Mutational analysis of a nanobody designed against a putative bacterial endonuclease

The target is a putative bacterial endonuclease with the sequence: MFTVYVLHCPSYNKIYIGFTSDLESRLKSHNIFASKGWTIKFRPWVLIYTEEYTSKAEAMKREKNFKGAKGRAEIWNMIKLRKDN

The starting nanobody, numbered sequentially along its chain, is: QVQLQESGGGLVQAGGSLRLSCAASGRTDRIIYMGWFRQAPGKEREFVTAIMWLDGYANYADSVKGRFTISRDNAKNTAYLQMNSLKPEDTAVYYCAGGAYGNRRKAESYDYWGQGTQVTVSS

Backbone model:
């Protein structure tokens, strides 16, 4: 099982799109355990959206598409709705 | 608020086809994805398919892959479910739903629901 996931950092208004075979572990790495990398600069991260795939190839393809212009626009629409609340 | 209205249900023989529609009205800017769920008598509501509103990316329950196709018309604020090669086990009330966050395979992620439309597949 592979998960494509979307994180939002409310404090800096950043998004992160990734995929993983172990979502719980990956989220802890982003928010807690990693000591290097871009995402540690913008903690805390909130998980706002997920999709599951049985194939790694499908998850990789979806992640790439999601990082494209329409996918990112859709994510920013999600964030806009959160701010309206 | 958002109102969702299903149409297109009915009685069809096994092997046949139906096309369901779900028209959204009101605050449709609150919907990021639309999905279809179904509930047969005595069973829990189950995921069928969902589509991302802007980029059109869809996913399907294993039981309907290759037979059902979801699409949407952004200008009409309407999602469609084309159901082909229908089987008696597809008999259920079909519900349209709209959501924004979480996981589009899970019913609890959907904030808006239609009233449902009956699909009956006879053998």
């Amino acid at each position: 099982m592979f998960t494509v996931y979307v994180l939002h950092c409310p404090s800096y208004n950043k998004i992160y799109i990734g995929f993983t075979s172990d979502l719980e572990s990956r989220l802890k790495s982003h928010n807690i355990f990693a000591s290097k990398g871009w995402t540690i600069k913008f903690r805390p991260w909130v998980l706002i959206y997920t999709e599951e795939y049985t194939s790694k190839a499908e998850a990789m393809k979806r992640e790439k598409n999601f990082k494209g212009a329409k996918g990112r626009a859709e994510i920013w629409n999600m964030i806009k709705l959160r701010k309206d609340n | 608020q958002v109102q969702l209205q299903e149409s297109g249900g009915g009685l069809v023989q096994a092997g046949g086809s139906l096309r369901l529609s779900c028209a959204a009205s009101g605050r449709t800017d609150r919907i990021i994805y639309m999905g279809w769920f179904r509930q047969a008598p005595g069973k829990e509501r189950e995921f069928v398919t969902a589509i991302m509103w802007l980029d059109g990316y869809a996913n399907y329950a294993d039981s309907v892959k290759g037979r059902f196709t979801i699409s949407r018309d952004n200008a009409k604020n309407t999602a469609y479910l084309q159901m082909n090669s229908l089987k008696p086990e597809d008999t259920a009330v079909y519900y349209c739903a709209g959501g924004a966050y979480g996981n589009r395979r899970k019913a609890e992620s959907y904030d808006y629901w239609g009233q449902g439309t009956q699909v009956t597949v006879s053998s």

All structures and binding effects described here are predictions from modelled interfaces, not measurements.

The first variant changes isoleucine 32 to tryptophan in the binder's CDR1 loop and glycine 102 to isoleucine in CDR3. Ile32 rests against target Glu74, Asn77, Met78 and Leu81, while Gly102 forms backbone-to-backbone hydrogen bonds with target Ile48 and Thr50. The variant is annotated as sharply lowering predicted affinity. No reliable binding arrangement emerges, and either larger side chain could be crowding the interface.

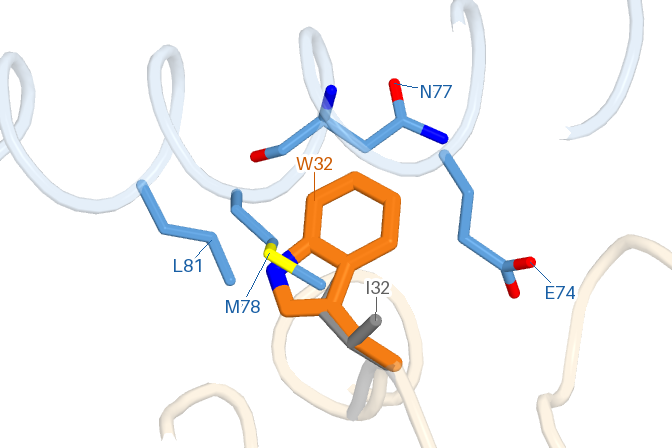
Isoleucine 32 to tryptophan, overlaid on the earlier pose, with the old side chain in gray, the new in orange, and target Glu74, Asn77, Met78 and Leu81 in blue. The close-ups each come from a single predicted structure, whose polar contacts are dashed; the discussion ignores those that don't recur across predictions.

In CDR2, tryptophan 53 to arginine alters a residue whose backbone hydrogen-bonds to target Glu74. The binder bearing it is predicted to outperform the starting design and becomes the current lead. The same bond persists, so contacts do not explain the gain, although a positive charge near the glutamate may help.

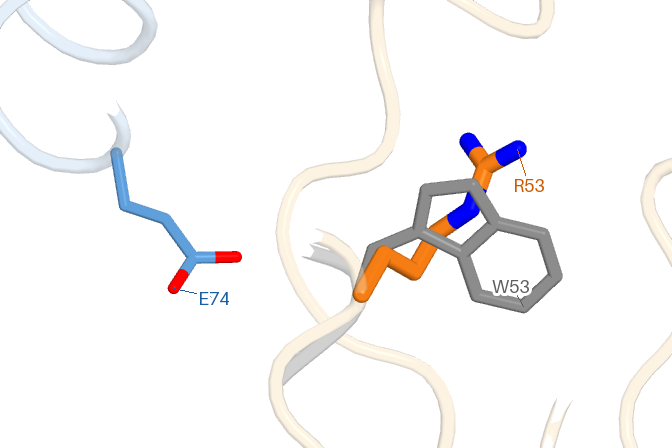
Tryptophan 53 to arginine, beside target Glu74.

Asparagine 103 to glutamine lengthens a CDR3 side chain that hydrogen-bonds to target Thr50 and Glu52. Once this mutation is made, the predicted interaction is severely undermined. The binder cannot be placed with confidence, suggesting that the amide must sit at asparagine's shorter reach.

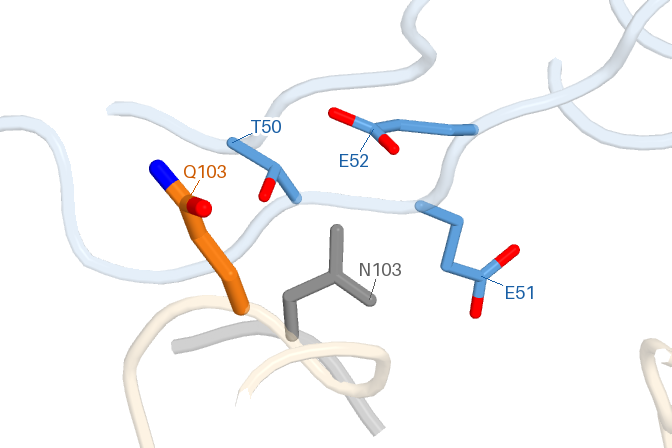
Asparagine 103 to glutamine, with target Thr50, Glu51 and Glu52.

The next variant pairs aspartate 29 to leucine in CDR1 with tyrosine 101 to phenylalanine in CDR3. Asp29 only grazes target Leu81, whereas Tyr101 lies against target Met78 and Arg82 and hydrogen-bonds to their backbone. Carrying both, the modelled complex appears less stable than the current lead. Leu29 remains peripheral, and Phe101 gives up the hydrogen bonding while reaching target Leu81. Neither mutation can be singled out as the cause.

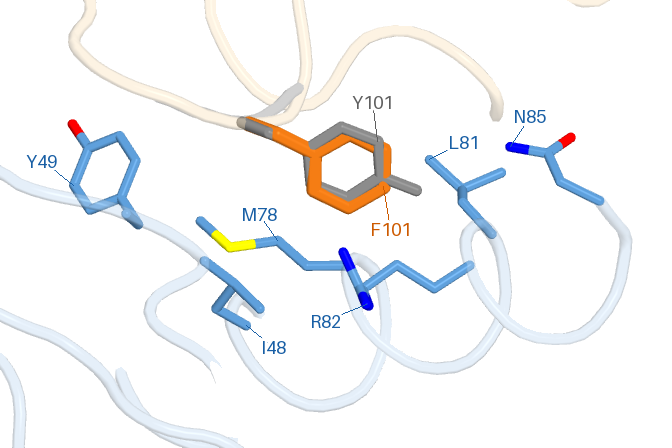
Tyrosine 101 to phenylalanine, near target Met78, Leu81 and Arg82.

Tyrosine 57 to histidine replaces a CDR2 ring that leans on target Arg62. In summary, the prediction is a large improvement, and this variant becomes the current lead. His57 retains the contact, while this model loses hydrogen bonds from binder Arg30 to target Asn85 and from binder Arg104 to target Tyr49. The smaller ring may fit better, but the contacts leave the gain unexplained.

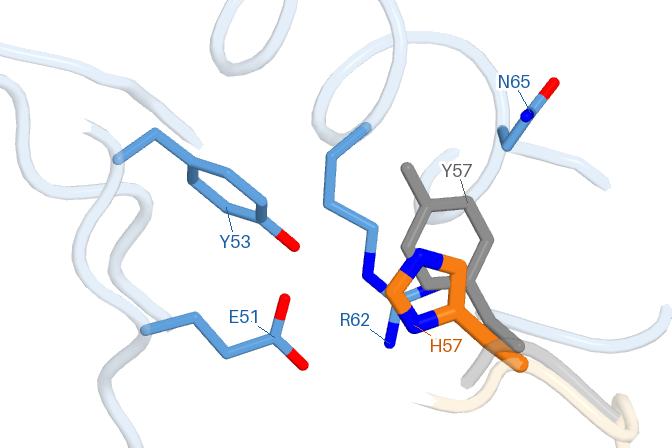
Tyrosine 57 to histidine, with target Glu51, Tyr53, Arg62 and Asn65.

Methionine 52 to leucine, at a CDR2 position touching target Tyr49 and Glu74, is combined with tyrosine 101 to phenylalanine, which removes the hydroxyl bonded to the backbone of target Met78 and Arg82. The variant is annotated as enhancing predicted affinity, and both mutations enter the current lead. Leu52 additionally reaches target Phe66, and Phe101 reaches target Leu81. Binder Asp55 shifts from target Lys70 to Gly71 and escapes a like-charge approach to Glu74. Better hydrophobic packing and less repulsion are plausible causes, though credit cannot be divided here.

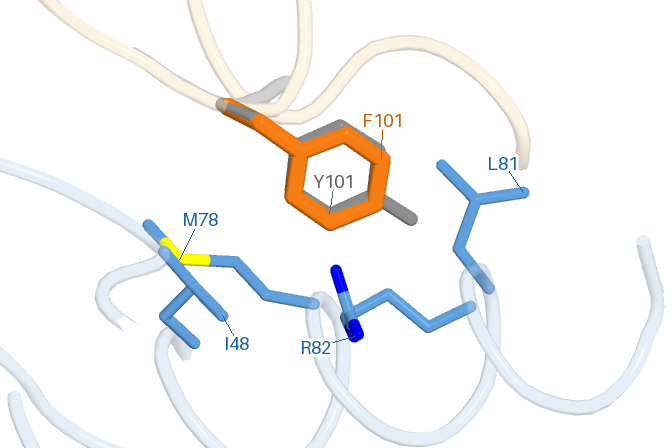
Tyrosine 101 to phenylalanine, among target Ile48, Met78, Leu81 and Arg82.

Aspartate 55 to glutamate extends a CDR2 residue that forms a salt bridge with target Arg62, touches Gly71 and Glu74, and bonds to Glu74 through its backbone. This binder is predicted to perform like the current lead, which is retained. Glu55 keeps the bridge and backbone bond and meets target Lys70, while binder Leu52 loses target Phe66. Either acid apparently reaches the flexible arginine.

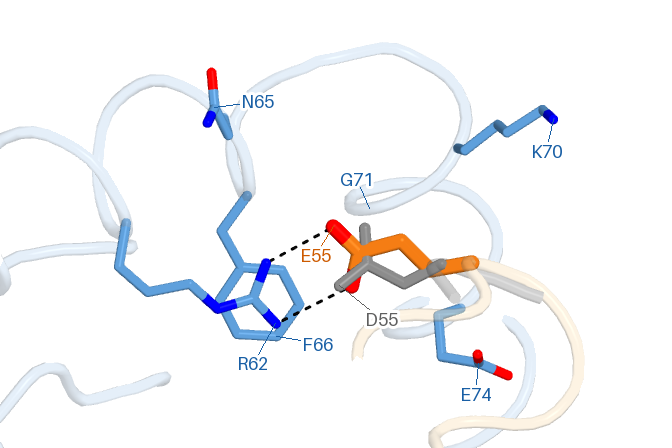
Aspartate 55 to glutamate, with target Arg62, Lys70, Gly71 and Glu74.

Aspartate 55 to glutamate, at that same salt bridge, is next joined by phenylalanine 101 to tyrosine, at the ring facing target Met78, Leu81 and Arg82. Once both are made, the predicted interaction is essentially preserved, and neither is adopted. The bridge holds, and Tyr101 restores the hydrogen bonds to the target backbone. Since Glu55 alone is neutral, the hydroxyl seems to add little, which points to Leu52 as the likelier source of the earlier gain.

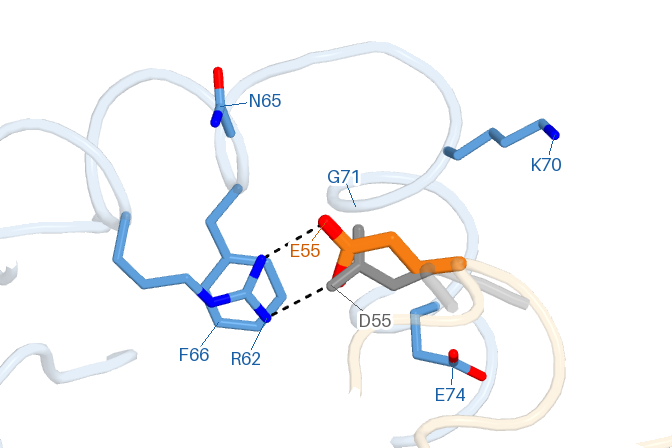
Aspartate 55 to glutamate in the double variant, near target Arg62, Lys70, Gly71 and Glu74.

Arginine 104 to lysine changes a CDR3 residue that forms a salt bridge with target Glu51 and, in the current lead, both touches and hydrogen-bonds to target Tyr49. Carrying lysine, the modelled complex appears about as stable as the lead, which stands. Both polar interactions survive, and binder Asp55 and Asn59 gain hydrogen bonds to target Gly71 and Tyr53, respectively. Either long, positive side chain seems adequate.

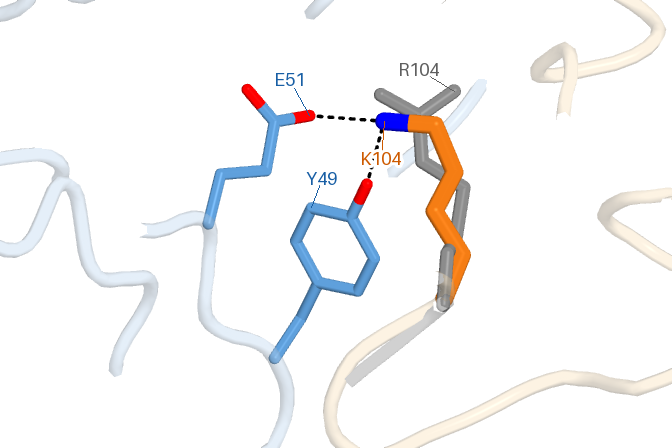
Arginine 104 to lysine, facing target Tyr49 and Glu51.

Arginine 30 to serine shortens a CDR1 residue that contacts target Leu81 and hydrogen-bonds to Asn85 in the current lead. The prediction amounts to a neutral change, and Arg30 stays. Ser30 merely brushes target Leu81, so the lost contacts probably contribute little.

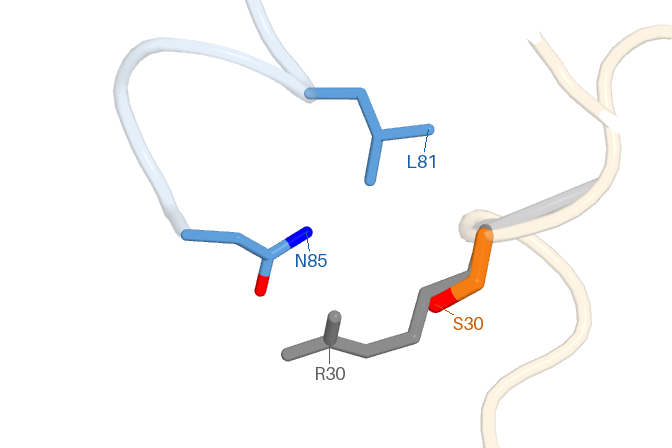
Arginine 30 to serine, near target Leu81 and Asn85.

Leucine 54 to serine affects a CDR2 residue nestled against target Ala73 and Glu74, with its backbone bonded to the latter. The variant is annotated as lowering predicted affinity. Ser54 adds a hydrogen bond to target Glu74 but leaves Ala73, and binder Leu52 and Asp55 lose target Phe66 and Gly71, respectively. The extra bond apparently cannot replace leucine's nonpolar fit against the helix.

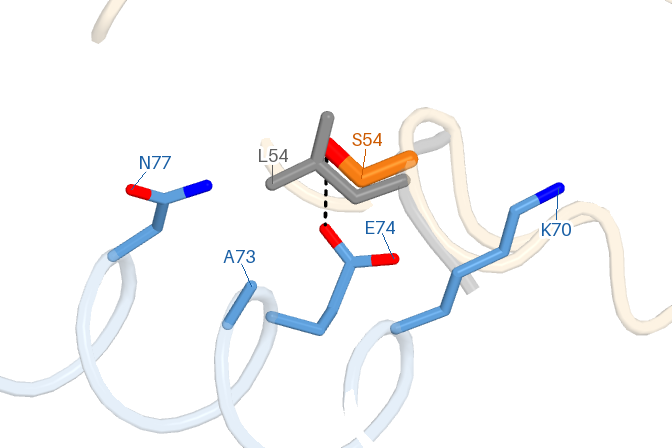
Leucine 54 to serine, with target Lys70, Ala73, Glu74 and Asn77.

Arginine 104 to tyrosine returns to the binder's partner for target Tyr49 and Glu51. The binder bearing it is predicted to underperform the current lead. Tyr104 touches both residues but makes neither the hydrogen bond nor the salt bridge. Together with the lysine result, this suggests that positive charge matters here.

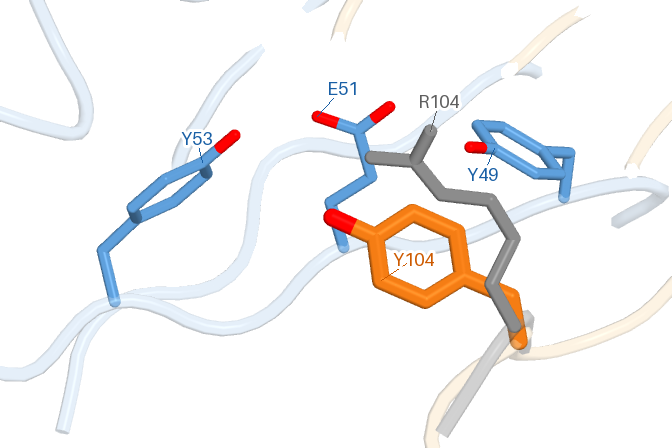
Arginine 104 to tyrosine, with target Tyr49, Glu51 and Tyr53.

Leucine 52 to isoleucine is paired with glycine 102 to tyrosine. Leu52 contacts target Tyr49, Phe66 and Glu74, and Gly102 pairs with the target strand at Ile48 and Thr50. Once both are made, the predicted interaction is greatly weakened. Tyr102 keeps the backbone pairing, but Ile52 loses both aromatic partners, and binder Arg53 and Asp55 lose their backbone bonds to target Glu74. CDR2 seems to be displaced, although either mutation could contribute.

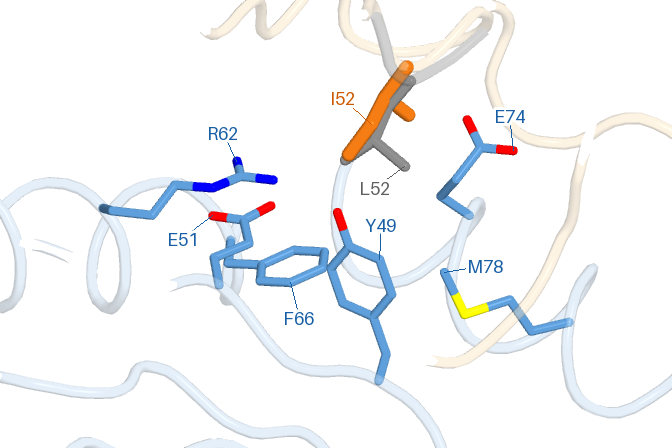
Leucine 52 to isoleucine, among target Tyr49, Phe66 and Glu74.

Leucine 52 to isoleucine, at the same aromatic site, is then combined with arginine 53 to lysine, where the binder backbone bonds to target Glu74. Carrying these, the modelled complex appears far less stable than the current lead. Ile52 again loses target Tyr49 and Phe66, and neither Lys53 nor Asp55 keeps its backbone bond to Glu74. The recurring pattern suggests that isoleucine, branched close to the backbone, distorts the loop, though it is never tested alone.

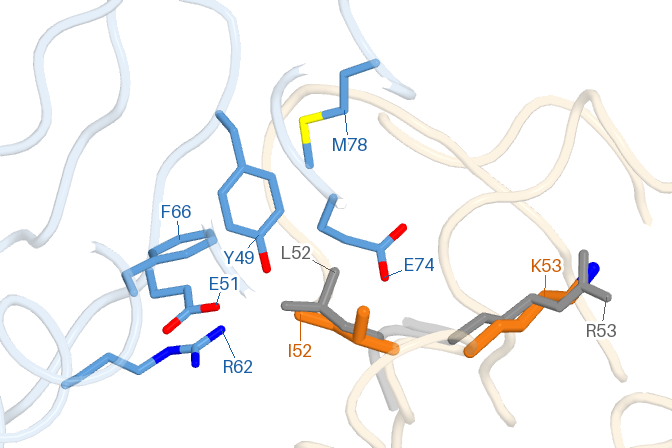
Leucine 52 to isoleucine and arginine 53 to lysine, near target Tyr49, Phe66 and Glu74.

Glycine 102 to valine adds a side chain where the binder backbone pairs with target Ile48 and Thr50. The predicted result is a setback. The pairing survives and a further backbone bond to target Thr50 appears, so the contacts do not account for the loss. Glycine's small size or flexibility may matter, consistent with the isoleucine and tyrosine variants.

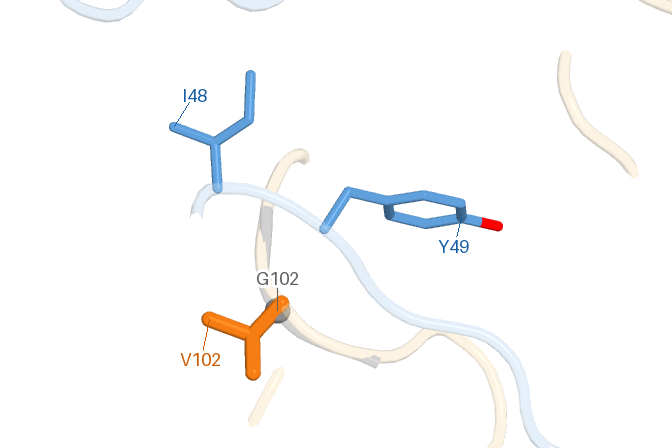
Glycine 102 to valine, beside target Ile48 and Tyr49.

Arginine 30 to tyrosine and leucine 54 to tyrosine replace the residues touching target Leu81 and Asn85, and target Ala73 and Glu74, respectively. The variant is annotated as greatly lowering predicted affinity. Tyr30 keeps Leu81 but loses the Asn85 bond, and Tyr54 exchanges Ala73 for target Asn77. Given the serine results, position 54 is the likelier cause, but this pair does not isolate it.

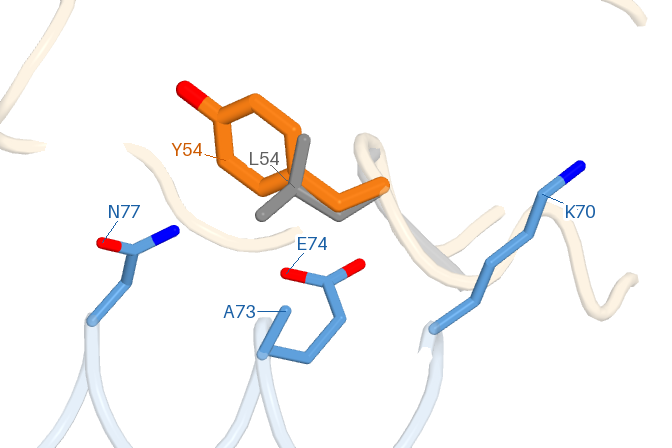
Leucine 54 to tyrosine, with target Lys70, Ala73, Glu74 and Asn77.

Phenylalanine 101 to leucine accompanies asparagine 103 to leucine. In the current lead, Phe101 covers target Met78, Leu81 and Arg82, and Asn103 hydrogen-bonds to target Thr50. The binder bearing both is predicted to fall far below the lead. Its placement is uncertain, and the loss of the ring, the amide or both could be responsible.

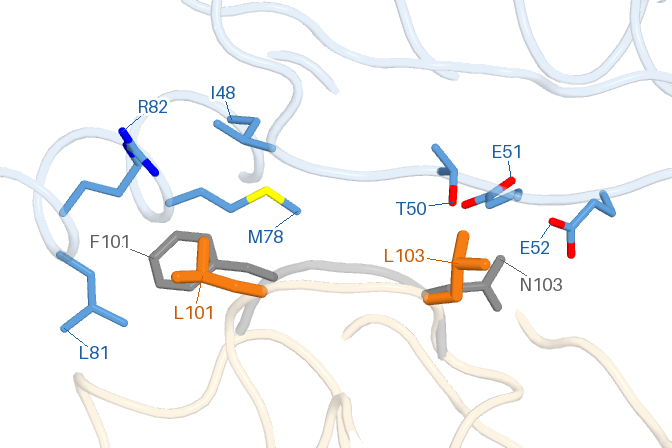
Phenylalanine 101 to leucine and asparagine 103 to leucine, overlaid on the earlier pose near target Thr50, Met78, Leu81 and Arg82.

Asparagine 103 to tryptophan puts a large ring in place of the amide bonded to target Thr50. Once it is made, the predicted interaction is severely undermined. No dependable arrangement is found, as with glutamine and the leucine pair, suggesting that this site needs a short polar group.

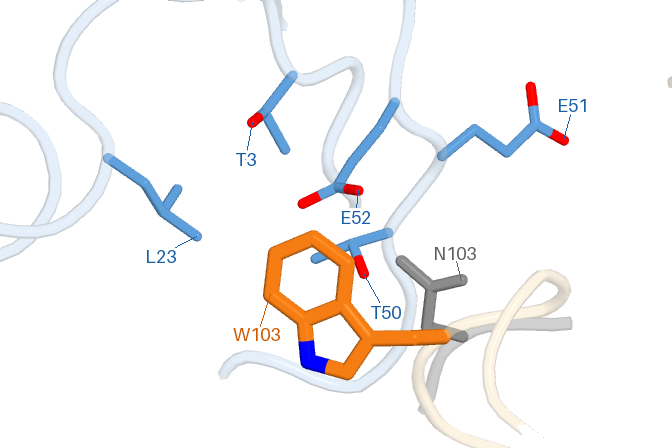
Asparagine 103 to tryptophan, near target Thr50, Glu51 and Glu52.

The best design overall carries methionine 52 to leucine, tryptophan 53 to arginine, tyrosine 57 to histidine and tyrosine 101 to phenylalanine. Its interface is modelled with confidence, and it is predicted to bind far better than the starting nanobody.

Its sequence is: QVQLQESGGGLVQAGGSLRLSCAASGRTDRIIYMGWFRQAPGKEREFVTAILRLDGHANYADSVKGRFTISRDNAKNTAYLQMNSLKPEDTAVYYCAGGAFGNRRKAESYDYWGQGTQVTVSS

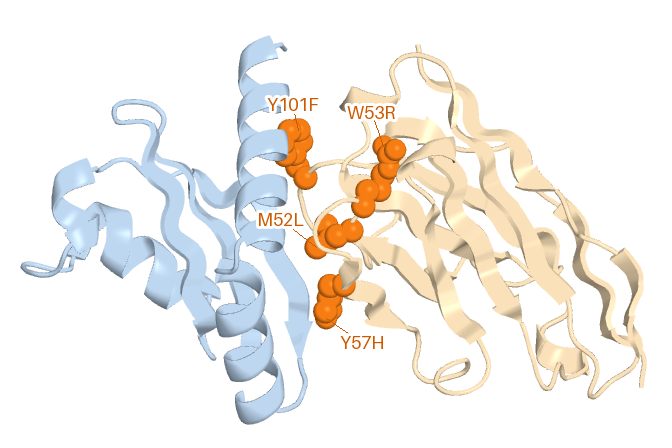
The final complex, with the target in pale blue, the binder in pale orange and the side chains that differ from the start as orange spheres.

Against this target, the predictions favor a binder that grips the helices around Glu74 and the strand from Ile48 to Glu52. In the binder's CDR2, they favor leucine at 52 against target Tyr49 and Phe66, leucine at 54 against target Ala73, and backbone bonds from positions 53 to 55 to target Glu74. They also favor arginine over tryptophan at 53, either acid at 55 for target Arg62, and histidine at 57, which hydrogen-bonds to target Tyr53 in the final model.

In CDR3, the predictions favor phenylalanine or tyrosine at 101 over target Met78, Leu81 and Arg82, glycine at 102 and asparagine at 103 along the strand, and arginine or lysine at 104 for target Glu51. In CDR1, Ile32 stays against the target helix, while position 30 tolerates serine. The models disfavor replacing binder Gly102, Asn103 or Leu54 and removing the charge at 104. On the weaker evidence of paired mutations, they also disfavor isoleucine at 52 and tryptophan at 32.